# Tuning a nanobody against a PadR family regulator

A leucine on one of the target's helices, right beside a glutamate, marked the spot where the nanobody's CDR2 and CDR3 met. The target was a PadR family transcriptional regulator from Acidobacteriota, and the site also took in an acidic helix end, a strand and the N-terminal loop.

Target sequence: MARARPAADPRSFLPLTPLAFQVLLALADEALHGYAIIREVGERTAGLVRLRTGTLYTLLQRLADEGLVEESDARPQPSEDDQRRRYYRMTELGRHVLTAEARRLEALVGEARRKRVLGRA

Starting nanobody: QVQLQESGGGLVQAGGSLRLSCAASGSTSRIKFTGWYRQAPGKEREFVAGIIGRRFTVYADSVKGRFTISRDNAKNTVYLQMNSLKPEDTAVYYCAVAKSVLSFRIIDRPEAMDYWGQGTQVTVSS

Folding the sequences together gives this model.
Amino acid sequence: MARARPAADPRSFLPLTPLAFQVLLALADEALHGYAIIREVGERTAGLVRLRTGTLYTLLQRLADEGLVEESDARPQPSEDDQRRRYYRMTELGRHVLTAEARRLEALVGEARRKRVLGRA
Amino acid sequence: QVQLQESGGGLVQAGGSLRLSCAASGSTSRIKFTGWYRQAPGKEREFVAGIIGRRFTVYADSVKGRFTISRDNAKNTVYLQMNSLKPEDTAVYYCAVAKSVLSFRIIDRPEAMDYWGQGTQVTVSS
């Protein structure tokens, strides 16, 4: 019989920074290289979040150190002039953390709605 | 190339405690998961406890509340504190690491680990 995996408790990672949330969200559907992540975040936020390349890679390393993302390494990396893009993929732990943060934000919006910050619910 | 050395095993009475250590050396920067596994005579190797990334801990149900995994990054060492030991905890305990943990399923698959220690014997007498 297949056994259930030990349950992950992602709450120790919360709250995420806004940038960490946006980067994980950008990776929710597929692995992306760095420029694609920057474009996705910019388009999704209508330009309110401008994610610079250096900031992105520092954040990706931090997320990788925590086990939330990994570099895609489908091929060895001999130095070539082309095709040297690094792709990033969200891990299962990363997805659990993203889901937990999204639920936390949903609860906060719910409270704002109950307090009529957003008008009538 | 990663070398793992377990220590801290031994003989202890039921209800007692032991602390296992797993010292890692070599190219450790790409390790994404460190785990403890155990194998009793005649049984398959089974997961005990692990750390994903820097700090996210995972435990087998049979040891939750009794065992605590921790790490000392400065020493590249992972510890397993084993309290309230029972005779059924008797086994050879192995440290293992993996360079990737995209899915929690690899934790239950010893064949997915990239490097193993040689093991340390834990014997719990009744």

Numbering is sequential along each chain, with no antibody scheme applied. All structures and effects here came from calculation, and none was measured at the bench. Each candidate was built on the best design so far, the incumbent, and compared with it.

## 1. I107→L

I107→L in CDR3 was predicted to be neutral. Neither isomer kept a steady contact with the target, which probably left little to gain or lose. The starting design remained the incumbent.

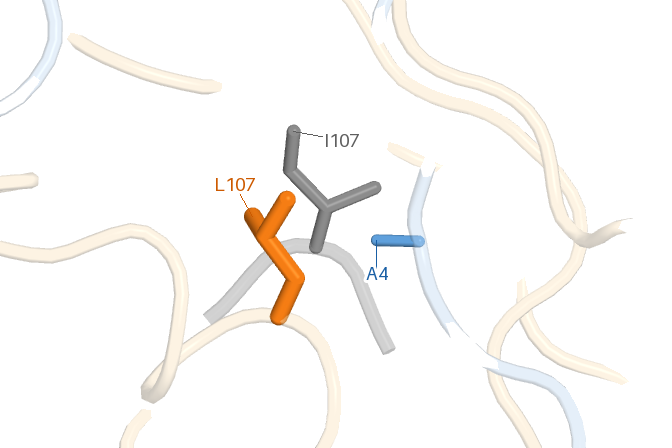
I107→L near target A4, with the old side chain gray, the new one orange and target residues blue. Dashes in these pictures mark polar contacts in a single prediction; only those that persist from model to model count as bonds in the text.

## 2. F56→Y + L102→F

F56→Y + L102→F was predicted to be strongly deleterious, with no reliable binding pose. In CDR2, F56 had nestled among target A8, D9, F13 and L93. In CDR3, L102 had lain against target E70, R89 and T91, its backbone hydrogen-bonded to that of E92. An added hydroxyl or a bulkier ring could have spoiled the fit, but the two were not separated.

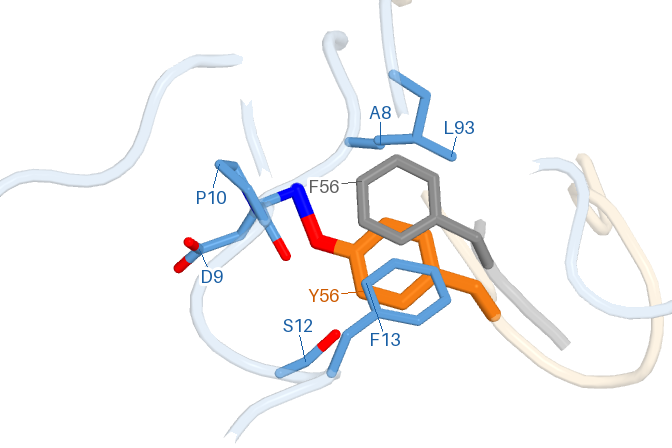
F56→Y among target A8, D9, P10, F13 and L93.

## 3. V101→G

For V101→G in CDR3, the prediction was strongly deleterious, and the complex became uncertain. V101 had hydrogen-bonded to target E70 through its backbone. Glycine can do that too, so the contact alone did not explain the loss; a floppier loop is one possibility.

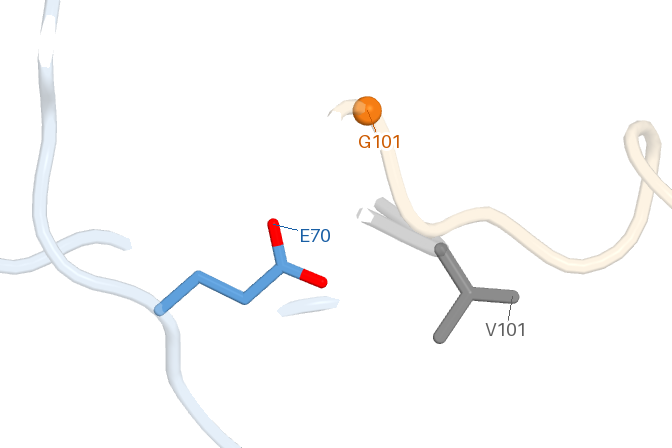
V101→G beside target E70, laid onto the incumbent's pose.

## 4. G53→D + S103→D

The pair G53→D + S103→D came out as strongly deleterious in the prediction, leaving no credible pose. G53 in CDR2 had only grazed target D65, E66 and G67, while S103 in CDR3 had hydrogen-bonded to target E92. Both changes put negative charge beside acidic residues, so either could have caused repulsion.

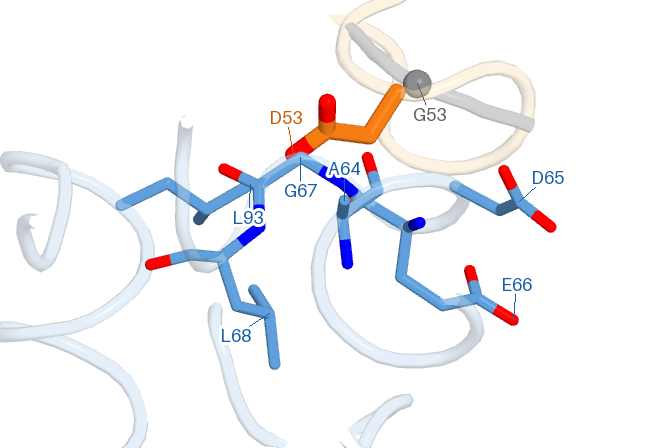
G53→D near target D65, E66 and G67, overlaid on the incumbent's pose.

## 5. I52→Q + R55→N

A strongly deleterious effect was predicted for I52→Q + R55→N, both in CDR2. I52 had rested on target L93, and R55 had formed a salt bridge with target E66. Neutral amides offer neither a greasy surface nor a positive charge, and together those losses may explain why no dependable pose emerged.

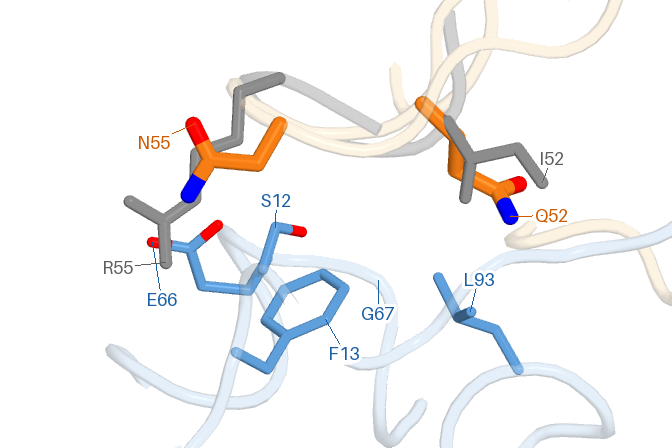
I52→Q + R55→N near target F13, E66 and L93, placed on the incumbent's pose.

## 6. L102→M + D108→A

L102→M + D108→A, both in CDR3, was also predicted to be strongly deleterious, and the binder could not be placed with confidence. Methionine is more flexible than the leucine that had fitted against target E70, R89 and T91. Alanine cannot reproduce the salt bridge from D108 to target R5. Which mattered more stayed unresolved.

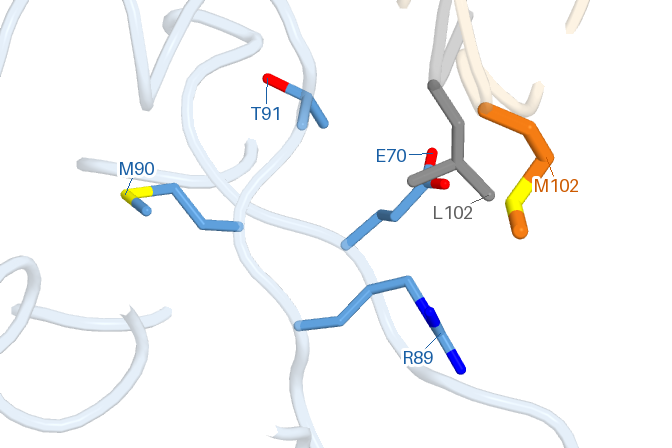
L102→M beside target E70, R89 and T91.

## 7. F104→S

On its own, F104→S in CDR3 was predicted to be strongly deleterious, with no trustworthy pose. The phenylalanine had pressed against target E92, L93 and H96, while its backbone hydrogen-bonded to E92. Serine has the same backbone but covers little surface, which points to the ring's packing as the important loss.

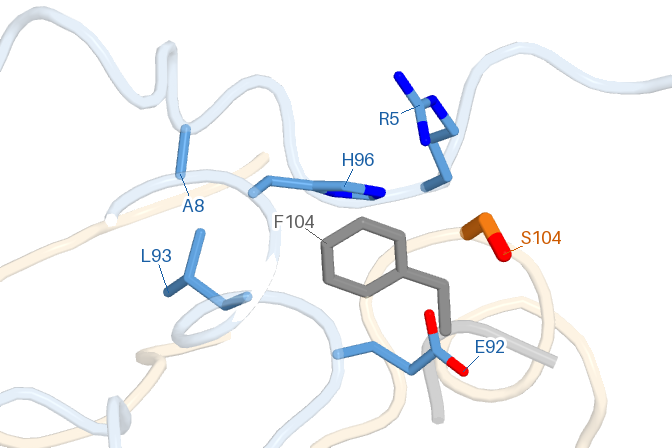
F104→S facing target E92, L93 and H96.

## 8. F56→L + F104→L

With F56→L + F104→L, the predicted effect was strongly deleterious, and the pose again became unreliable. Both rings had touched target L93, one from CDR2 and the other from CDR3. Leucine is hydrophobic but smaller and not flat, so greasiness alone seemed insufficient at one or both positions.

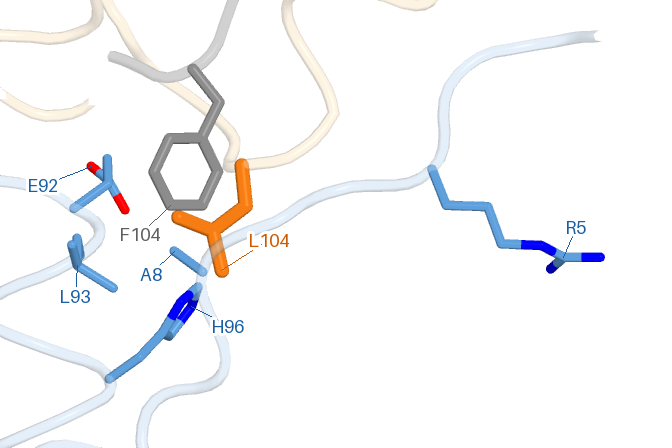
F104→L facing target E92, L93 and H96.

## 9. Y59→R

Y59→R in CDR2 was predicted to be beneficial. The tyrosine had made no lasting contact, whereas R59 lay against target A7 and formed a backbone-to-backbone hydrogen bond with target R5. The backbone of binder T57 also paired with that of target A8, binder F56 reached target P10, and framework E46 met target A2.

The gain seemed to come from the target's N-terminal loop settling along CDR2, though the contacts did not show why arginine encouraged it. This candidate became the incumbent.

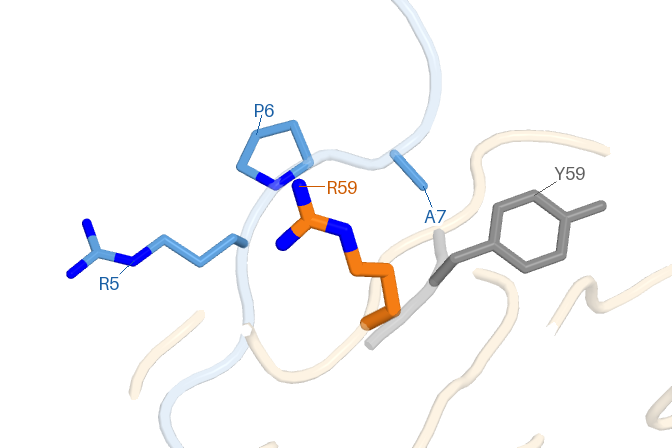
Y59→R alongside target R5, P6 and A7.

## 10. K32→R + T57→A

The prediction for K32→R + T57→A was beneficial. In CDR1, K32 had merely brushed target A64 and E70. R32 leaned on A64 and hydrogen-bonded to its backbone, a job suited to arginine's broad guanidinium group. In CDR2, A57 gave up threonine's side-chain hydrogen bond to target A8, but kept the backbone pairing with A7 and A8 and gained packing against A7.

Neither change could be credited alone. Both joined R59 in the new incumbent.

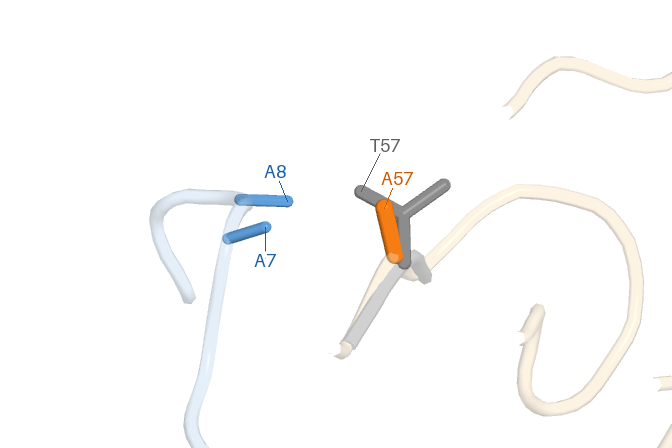
T57→A next to target A7 and A8.

## 11. V58→N

V58→N in CDR2 was predicted to be strongly deleterious and yielded no convincing pose. V58 had sat against target A4 and R5, between the binder residues pairing with that loop. Valine is nonpolar and favors an extended backbone, so asparagine may have disturbed both packing and pairing.

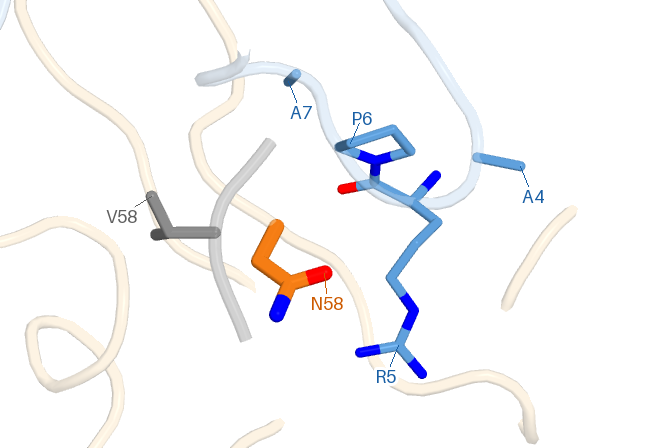
V58→N beside target A4, R5, P6 and A7.

## 12. R54→E

Reversing a CDR2 charge with R54→E was predicted to be deleterious. R54 had lain against target D65 and E66, with a backbone-to-backbone hydrogen bond to D65. E54 still touched D65 and found a salt bridge with target R62, but lost the hydrogen bond and sat close to both acids. Those costs apparently outweighed the new bridge.

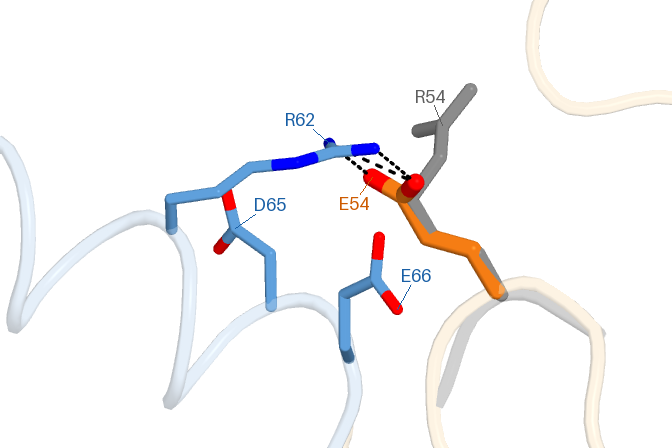
R54→E among target R62, D65 and E66.

## 13. R55→Y + R59→K

For R55→Y + R59→K in CDR2, a strongly deleterious outcome was predicted. R55 had touched target F13 and bridged to E66, and R59 had engaged target R5 and A7. Neither replacement held a steady contact. The pose shifted, taking binder R54 off target D65 and binder F56 off target D9. Losing the salt bridge was a plausible cause, but the lysine could also have contributed.

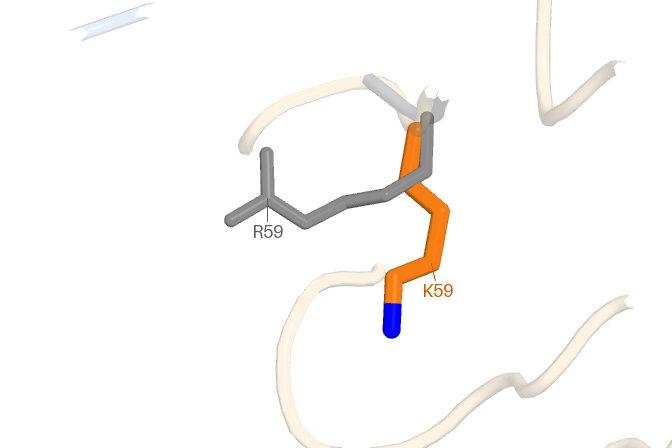
R59→K with the old binder laid onto the new pose and no target residue close enough to draw.

## 14. I52→L + V58→Y

I52→L + V58→Y in CDR2 was predicted to be strongly deleterious, with no well-defined complex. I52 had contacted target L93, and V58 target A4 and R5. Both β-branched side chains were lost, one to an isomer and one to a large ring, so a poor fit at either spot was possible.

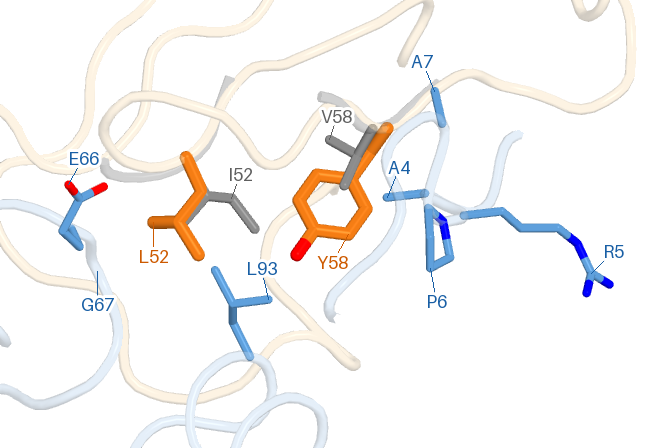
I52→L + V58→Y near target A4, R5 and L93, overlaid on the incumbent's pose.

## 15. G53→R

Alone, G53→R in CDR2 was predicted to be strongly deleterious, and no secure pose remained. The glycine had skimmed target D65, E66 and G67, where a positive charge might look welcome. Since the candidate carrying aspartate here also fared badly, limited room or a need for glycine's backbone angles seemed likelier than a charge effect.

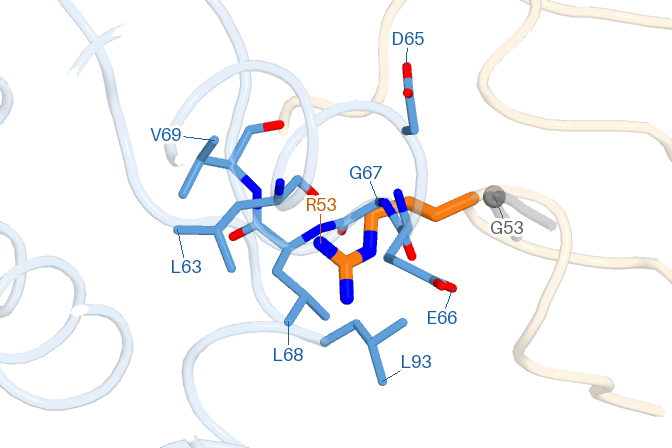
G53→R near target D65, E66 and G67, placed on the incumbent's pose.

## 16. V58→N + V101→H

V58→N + V101→H was predicted to be strongly deleterious and gave no reliable pose. In CDR2, V58 had packed against target A4 and R5, and in CDR3 the V101 backbone had bonded to target E70. V58→N had been just as damaging alone, so this said little about histidine.

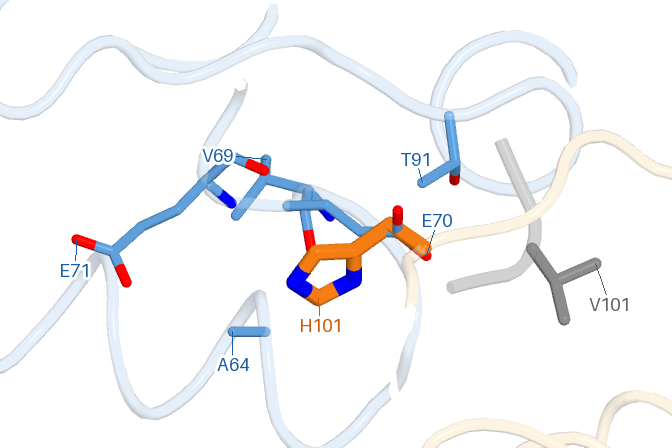
V101→H near target E70, laid onto the incumbent's pose.

## What this target wants

The best design was candidate 10, carrying K32→R + T57→A + Y59→R, and its predicted interface was confident and far better than the starting one.

Final nanobody: QVQLQESGGGLVQAGGSLRLSCAASGSTSRIRFTGWYRQAPGKEREFVAGIIGRRFAVRADSVKGRFTISRDNAKNTVYLQMNSLKPEDTAVYYCAVAKSVLSFRIIDRPEAMDYWGQGTQVTVSS

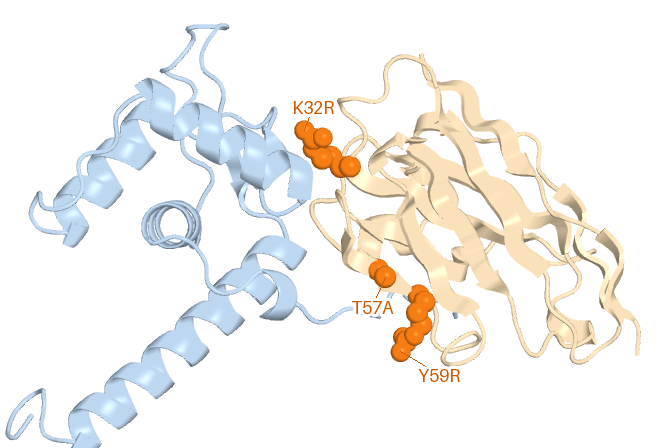
The final complex, with the target pale blue, the binder pale orange and side chains that differ from the start as orange spheres.

The predictions favored a hydrophobic core of binder I52, F56 and F104 around target L93, with the clearest evidence for the ring at 104. They favored binder R54 and R55 facing target D65 and E66, and A57, V58 and R59 running along the target's N-terminal loop. Binder R32 met target A64, while CDR3 residues 100 to 103 held target E70 and E92 through hydrogen bonds. Support for I52, R55, F56, L102, S103, D108, R32 and A57 came only from paired changes.

The predictions disfavored a charged side chain in place of binder G53, an acid at 54, asparagine at 58, glycine at 101 and serine at 104. Overall, they favored preserving the core and adding contacts at its edge, especially with the target's backbone.